Target, a bacterial anti-sigma factor antagonist: MNFDVTEERGVILIILNGEMVGGPDATALSEKLHDLITDNKKKIMLDMSEVRWMNSSGLGILIGALNTIRKADGNLKLFGLTDKPRHLLKITQLDKVFDICQTKEEAIDQFV

Starting nanobody, numbered sequentially along the chain: QVQLQESGGGLVQAGGSLRLSCAASGTDFDTFLQGWYRQAPGKEREFVATIFHGVNIAYADSVKGRFTISRDNAKNTVYLQMNSLKPEDTAVYYCAVEYLDGSVGVYWGQGTQVTVSS

The predicted pose of the binder on its target:
């Protein structure tokens, strides 16, 4: 898994690519989130539309991101869930913990 | 094969505390997400708390500030400390582990009853 970071209308967009299955990519994402928080960038959305597979380690990455952002009084939104990540979130009922939007525009609109 | 054994349930008065334990065997749990779920009579099973690597923790809104999940890696045991218990916390509490295979799935323990009287 890798990711790209951009900013739209004051919201940080992190675009996730590949499978969320743990490993060094979790560390890289965590480090990036801490850098963003240090720069007072606390409105963050994850684009998961290119993530076709996620396991329990991948879910741990999402929980870690949520914790990091919430500790700084920020907000995290997810959008673009594909079938496998959506199913994992549903069977664990963590879809009730995350703020999930349908589209990027919906996520941005909810920050303003 | 993953085997989960819950313990620590019982009858307690409102405002009281209980500590649940979930001993796990059959795998290394460093890479698995572990959690607690509960099912009240006539209701669907609901999420309570989850932990990954001892630091990535999530709670249901209904238990935040009252319940604390923790893990002892040396004992392969996950705990749920339940404080300020309310009658609505009455349920069977299940330990769960999310696992990897060709499909997404959850292993469940047998459950332990928690009853909170008013």
């Amino acid at each position: 898994m890798n990711f790209d970071v951009t900013e739209e209308r004051g919201v940080i967009l992190i675009i996730l690519n590949g499978e969320m299955v743990g490993g060094p990519d979790a560390t890289a994402l965590s480090e990036k989130l801490h850098d963003l928080i240090t720069d007072n960038k606390k409105k963050i959305m994850l684009d998961m539309s290119e993530v076709r597979w996620m396991n329990s380690s991948g879910l741990g990455i999402l929980i870690g991101a949520l914790n990091t952002i919430r500790k700084a009084d920020g907000n995290l939104k997810l959008f673009g869930l594909t079938d496998k990540p959506r199913h994992l979130l549903k069977i664990t009922q963590l879809d009730k913990v995350f703020d999930i939007c349908q589209t990027k525009e919906e996520a941005i609109d909810q920050f303003v | 094969q993953v085997q989960l054994q819950e313990s620590g349930g019982g009858l307690v008065q409102a405002g009281g505390s209980l500590r649940l334990s979930c001993a796990a065997s059959g795998t290394d749990f460093d890479t698995f997400l572990q959690g607690w779920y509960r099912q009240a009579p006539g209701k669907e099973r609901e999420f309570v708390a989850t932990i990954f690597h001892g630091v990535n923790i999530a709670y249901a809104d209904s238990v935040k500030g009252r319940f604390t999940i923790s893990r002892d890696n040396a004992k392969n045991t996950v705990y749920l400390q339940m404080n300020s218990l309310k009658p609505e916390d009455t349920a069977v509490y299940y330990c769960a582990v999310e696992y990897l295979d060709g499909s997404v799935g959850v292993y469940w323990g047998q459950g332990t009853q928690v009853t909170v009287s008013s």

All structures and binding outcomes here were predicted by computer, and none was measured.

## Trial 1: Asn56 to Leu

With the binder's CDR2 edit Asn56 to Leu, predicted binding came out weaker than for the starting design. Asn56 had hydrogen-bonded to the backbone of target Gly60 and rested against Ile63 and Gly64. A leucine side chain cannot make that bond, but the variant had no reliable modelled pose, so the cause was uncertain.

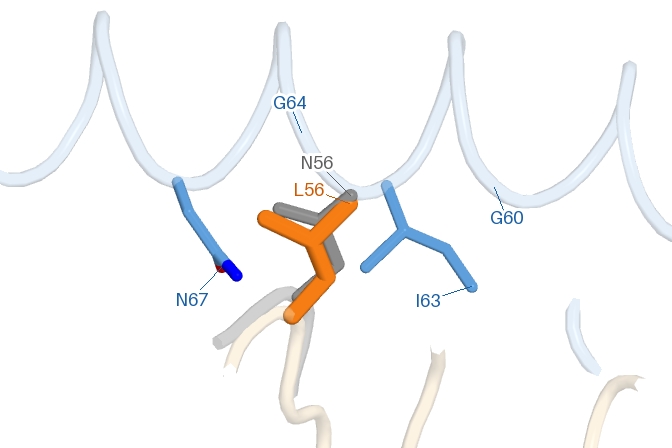
Asn56 to Leu, with the old side chain in gray, the new one in orange and target Gly60, Ile63, Gly64 and Asn67 in blue. Dashes in these pictures mark polar contacts in a single prediction; some don't hold up in repeat predictions, and the text doesn't count them.

## Trial 2: Leu33 to Val

Leu33 to Val, in CDR1, was predicted to be unfavorable. Leu33 had lain against Leu59 and Ile63 on a target helix. The shorter valine may have fallen short of this hydrophobic patch, though the complex could not be modelled with confidence.

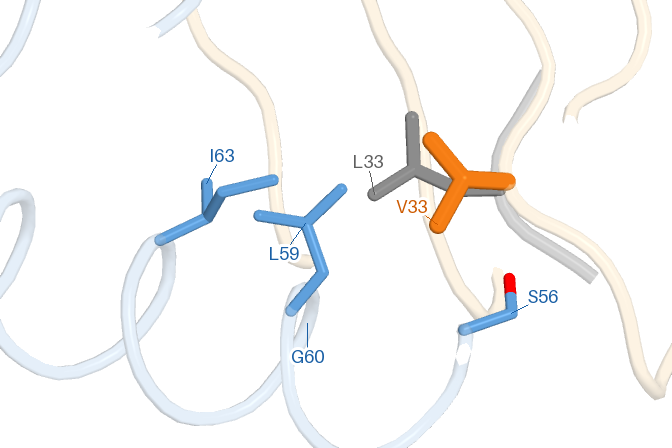
Leu33 to Val, near target Leu59 and Ile63.

## Trial 3: Val104 to Gln

The CDR3 mutant Val104 to Gln roughly preserved predicted binding and was not kept. Valine had touched target His87, Leu88 and Ile91, whereas glutamine met target Trp53. The new contact may have offset the lost ones.

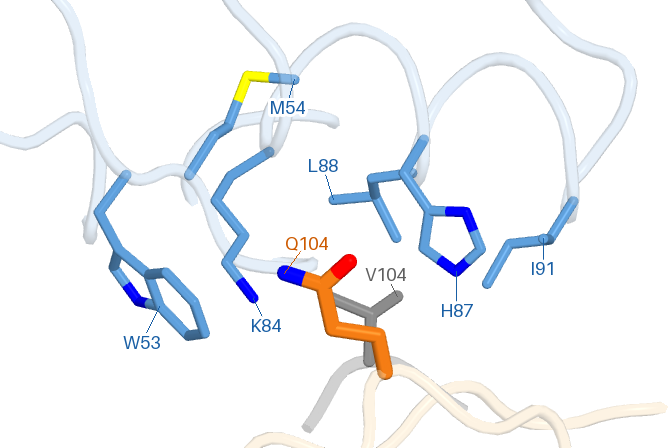
Val104 to Gln, with target Trp53, His87, Leu88 and Ile91.

## Trial 4: Glu98 to Gly

With Glu98 to Gly in CDR3, computed binding came out weaker than for the current lead, still the starting design. Glu98 had hydrogen-bonded to the backbone and side chain of target Ser56 and touched Leu88. Glycine removed that side chain and may have loosened the loop, but no dependable pose emerged.

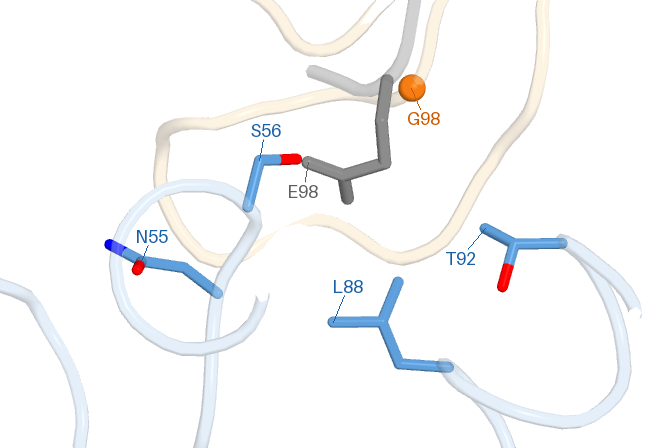
Glu98 to Gly, beside target Ser56, Leu88 and Thr92.

## Trial 5: Asn56 to Ile

Asn56 to Ile was unfavorable in the prediction. Like leucine, isoleucine lacked the amide that had bonded to target Gly60, and it left the binder's placement uncertain. Neither hydrophobic replacement appeared to suit the starting design.

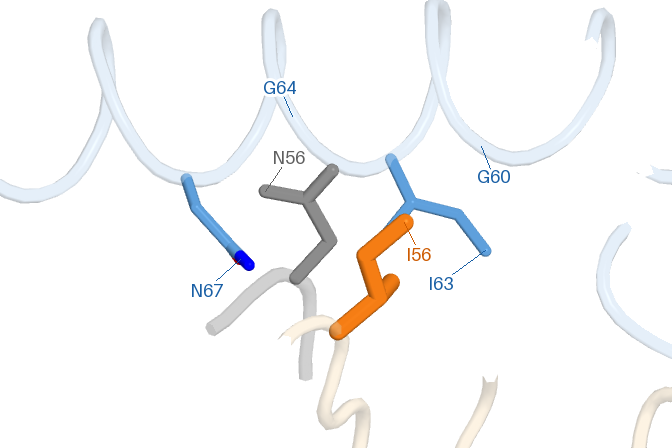
Asn56 to Ile, near target Gly60, Ile63 and Gly64.

## Trial 6: Ile57 to Thr

The CDR2 mutant Ile57 to Thr showed enhanced predicted binding and became the current lead. Both residues bonded to target Asn67 through their backbone, while neighboring binder Asn56 lost its hydrogen bond to target Gly60. These contacts did not explain the gain.

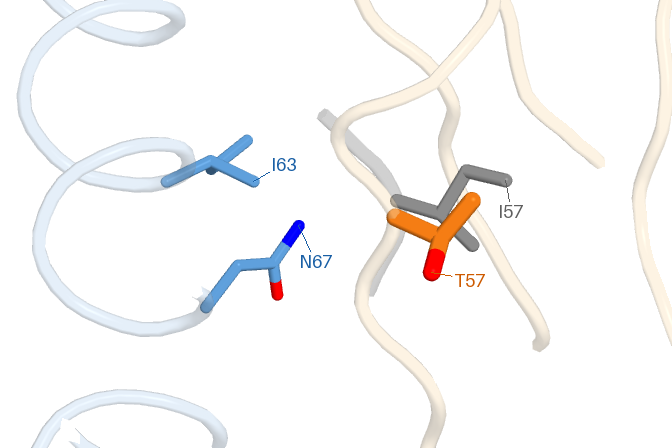
Ile57 to Thr, with target Ile63 and Asn67.

## Trial 7: Phe52 to Leu

With Phe52 to Leu in CDR2, predicted binding came out far weaker than for the current lead. The ring had covered target Ser57 and Gly60, where small side chains leave a helix accessible. This lead may have relied on that contact, although the variant gave no trustworthy pose to compare.

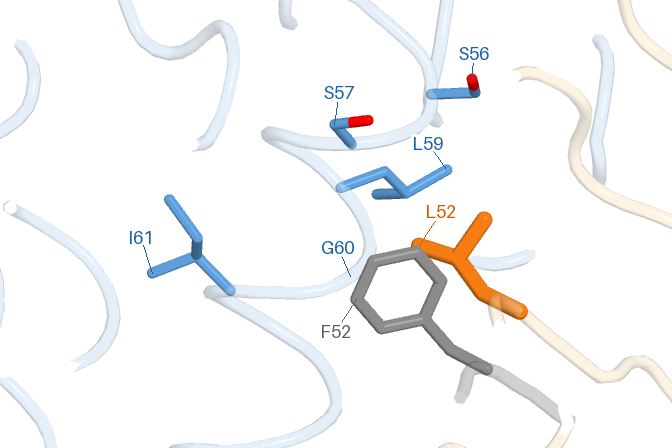
Phe52 to Leu, beside target Ser57, Leu59 and Gly60.

## Trial 8: Asn56 to Leu

Asn56 to Leu, now alongside Thr57, was predicted to be strongly unfavorable. In the current lead Asn56 simply rested on target Gly64, so loss of the Gly60 hydrogen bond could not be the reason. The variant could not be placed reliably.

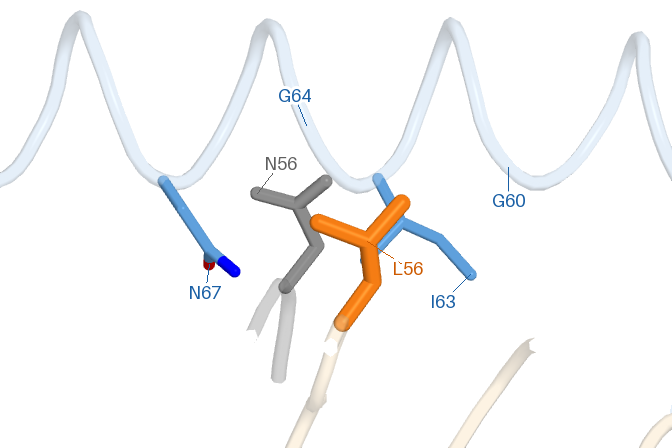
Asn56 to Leu, with target Gly60, Gly64 and Asn67.

## Trial 9: Leu33 to Met

The mutant Leu33 to Met had diminished predicted binding. Leucine had contacted target Leu59 in the current lead, and methionine reached target Thr92 instead. Together with the valine result, this suggested that leucine's shape mattered as well as its hydrophobicity.

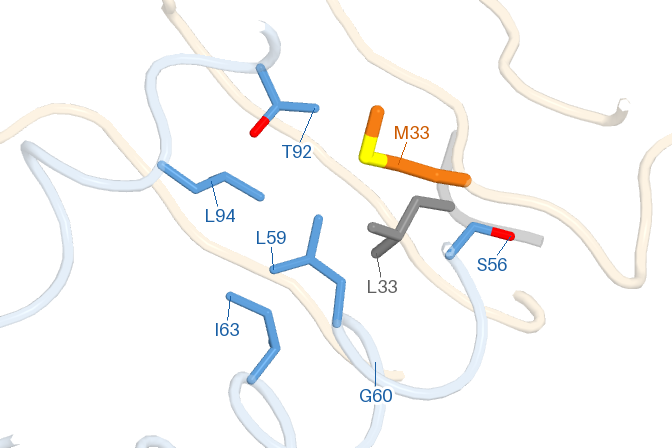
Leu33 to Met, with target Leu59, Ile63 and Thr92.

## Trial 10: Phe32 to Met

With Phe32 to Met in CDR1, modelled binding came out weaker than for the current lead. Phenylalanine had only grazed target Ser56, and methionine made no lasting contact. Binder Leu100 gained a backbone hydrogen bond to target Asn55 while binder Glu98 lost contact with target Thr92, so the effect may have been indirect, through CDR3.

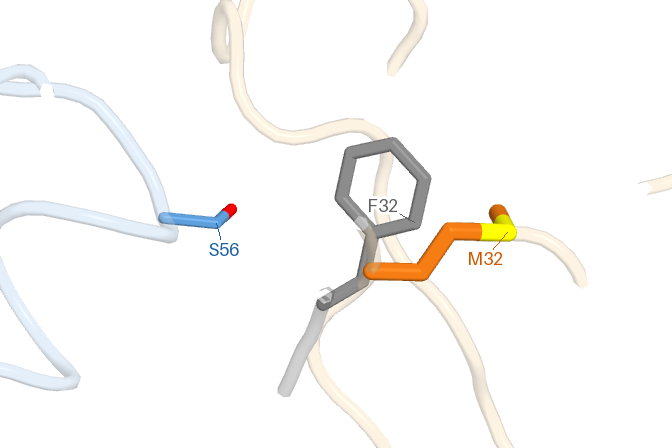
Phe32 to Met, near target Ser56.

## Trial 11: Positions 31, 52 and 56

Thr31 to Asp, Phe52 to Leu and Asn56 to Leu were together predicted to be strongly unfavorable. Thr31 had only brushed target Ser57, while the other two had covered target Ser57, Gly60 and Gly64. No reliable pose emerged. Each leucine had already done badly alone on this lead, so the effect of Asp31 remained unknown.

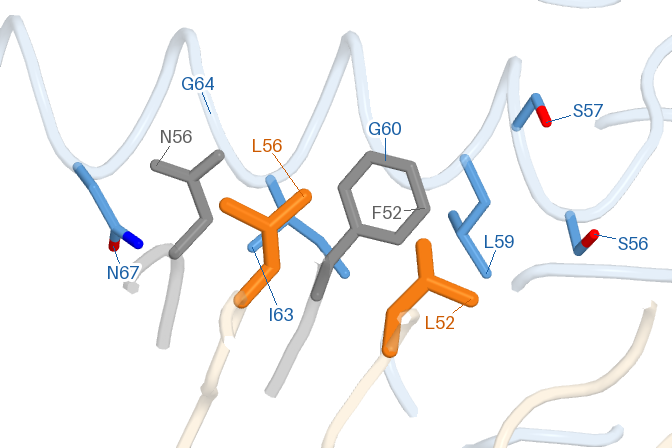
Phe52 to Leu and Asn56 to Leu, with target Ser57, Gly60 and Gly64.

## Trial 12: Positions 29, 98 and 104

The mutant combining Phe29 to Leu, Glu98 to Phe and Val104 to Tyr showed enhanced predicted binding, and all three edits were carried forward. Position 29 made no lasting contact before or after, and Phe98 lay against target Thr92 as Glu98 had.

Val104 had no persistent contact in the preceding lead. Tyr104 nestled against target Trp53, His87, Leu88 and Ile91 and hydrogen-bonded to the backbones of Met54 and Lys84. A ring tipped with a hydroxyl plausibly suited this mix of nonpolar surface and exposed backbone, but no edit could be credited alone.

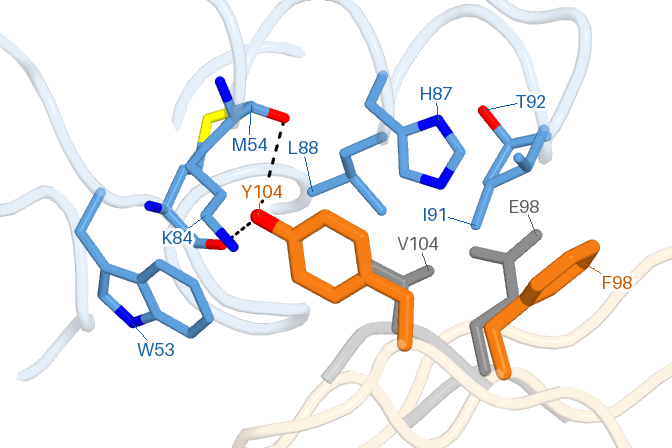
Val104 to Tyr and Glu98 to Phe, with target Trp53, Met54, Lys84, His87, Leu88, Ile91 and Thr92.

## Trial 13: Positions 32, 56 and 104

With Phe32 to Gln, Asn56 to Asp and Tyr104 to Arg, predicted binding came out about equal to that of the current lead, which was retained. Gln32 lost a marginal contact with target Ser56, Asp56 stayed against target Gly64, and Arg104 held none of tyrosine's contacts. The contacts did not explain why so much could be lost at no clear cost.

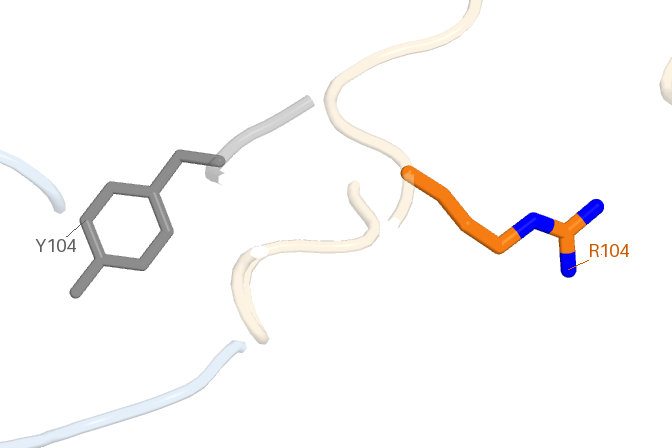
Tyr104 to Arg, with the old binder laid onto the new pose and no target residue close enough to draw.

## Trial 14: Ala58 to Trp

Ala58 to Trp, in CDR2, was computed to be strongly unfavorable. Alanine had touched target Val97, and tryptophan also reached Ile63, Leu66, Asn67 and Arg70. Elsewhere, binder Phe98 gained contact with target Ile91, binder Lys64 no longer sat near the like charge of target Arg70, and binder Tyr104 lost its bond to target Lys84. The bulky ring may have disturbed the overall fit despite its added contacts.

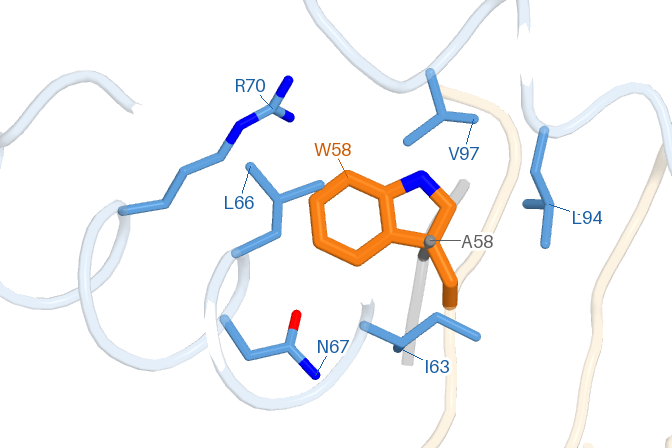
Ala58 to Trp, with target Ile63, Leu66, Asn67, Arg70 and Val97.

## Trial 15: Phe52 to Leu

The mutant Phe52 to Leu showed enhanced predicted binding this time and became the current lead. The side chain moved from target Ser57 and Gly60 to Ser56 and Leu59, gaining an aliphatic partner. Binder Leu33 picked up target Thr92, binder Asn56 met target Ile63, and binder Asp101 bonded to the backbone of target Ser56, though Tyr104 lost its bond to target Lys84. Only the edits of trial 12 separated this design from that of trial 7, so they apparently changed what fitted at position 52.

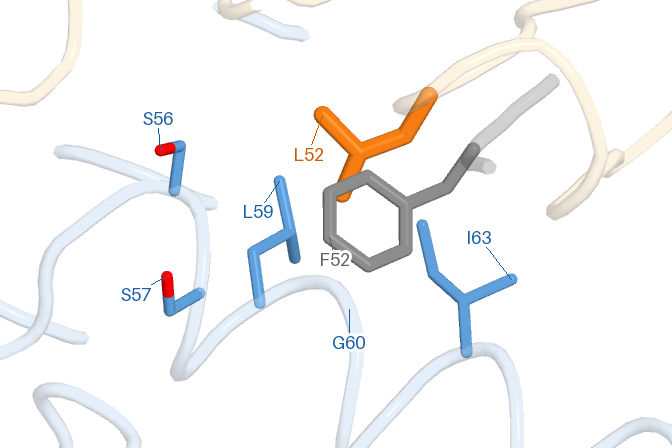
Phe52 to Leu, with target Ser56, Ser57, Leu59 and Gly60.

## Trial 16: Leu52 to Met

With Leu52 to Met, predicted binding came out weaker than for the current lead. Methionine kept contact with target Ser56 but exchanged Leu59 for Gly60. Binder Asp101 lost its hydrogen bonds to target Ser56, and these losses may have outweighed the restored bond from binder Asn56 to target Gly60.

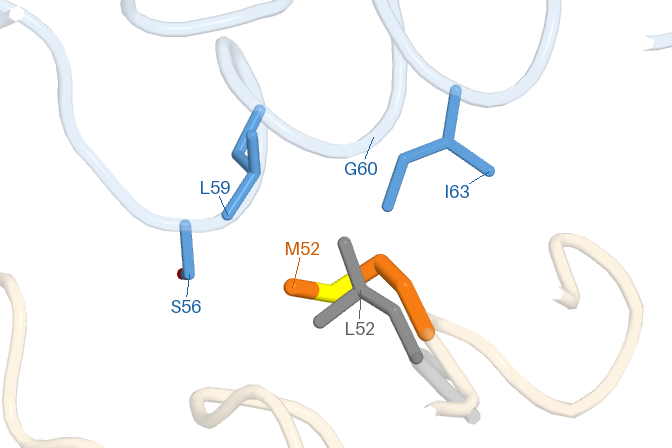
Leu52 to Met, beside target Ser56, Leu59 and Gly60.

## Trial 17: Asn56 to Leu

Asn56 to Leu was predicted to be favorable on this lead and was kept. Asparagine had touched target Ile63, whereas leucine settled over target Gly60. Replacing Phe52 may have freed that surface, though trial 11 suggested that the two leucines also depended on the rest of the binder.

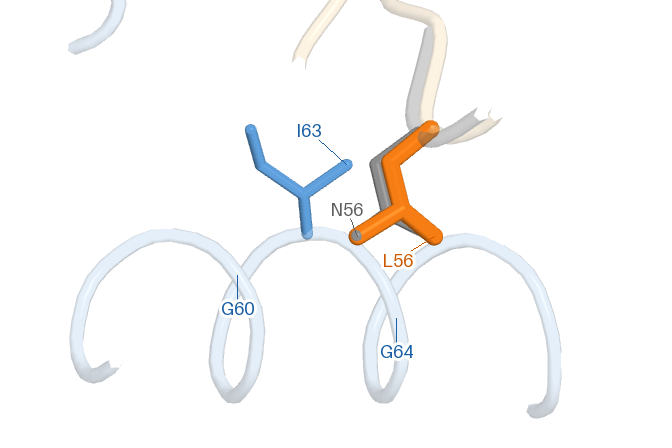
Asn56 to Leu, beside target Gly60, Ile63 and Gly64.

## The final design

The best design came from trial 17 and was predicted to bind far better than the start. It carried Phe29 to Leu, Phe52 to Leu, Asn56 to Leu, Ile57 to Thr, Glu98 to Phe and Val104 to Tyr.

Final sequence: QVQLQESGGGLVQAGGSLRLSCAASGTDLDTFLQGWYRQAPGKEREFVATILHGVLTAYADSVKGRFTISRDNAKNTVYLQMNSLKPEDTAVYYCAVFYLDGSYGVYWGQGTQVTVSS

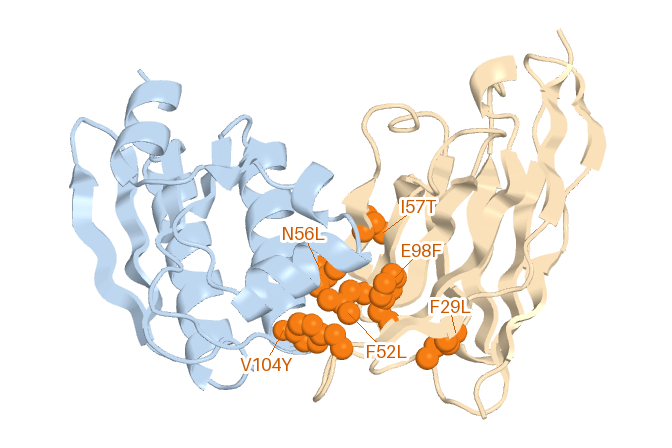
The final complex, with the target in pale blue, the binder in pale orange and side chains that differ from the start as orange spheres.

## What the target wanted

Along the target helix bearing Ser56, Leu59 and Gly60, the predictions favored leucines at binder positions 33, 52 and 56, the last two only after other edits were in place. They also favored threonine at 57, whose backbone bonded to target Asn67, and a small alanine at 58 against target Val97. Framework residues Tyr37, Arg45 and Phe47 held the target's Thr92 to Leu94 stretch in both the starting and final designs, but were never varied.

In CDR3, the favored design placed aromatic Phe98 against target Ile91 and Thr92, and Tyr104 between target Trp53 and the helix bearing Leu88, although trial 13 suggested that tyrosine was not indispensable. Binder Leu100 added nonpolar contact with target Leu88, and Asp101 supplied hydrogen bonds to target Ser56.

The predictions disfavored tryptophan at binder position 58, glycine at 98, valine at 33 and methionine at 32, 33 or 52. Added contact alone did not ensure better predicted binding, and edits disfavored on one lead could be favored on a later one.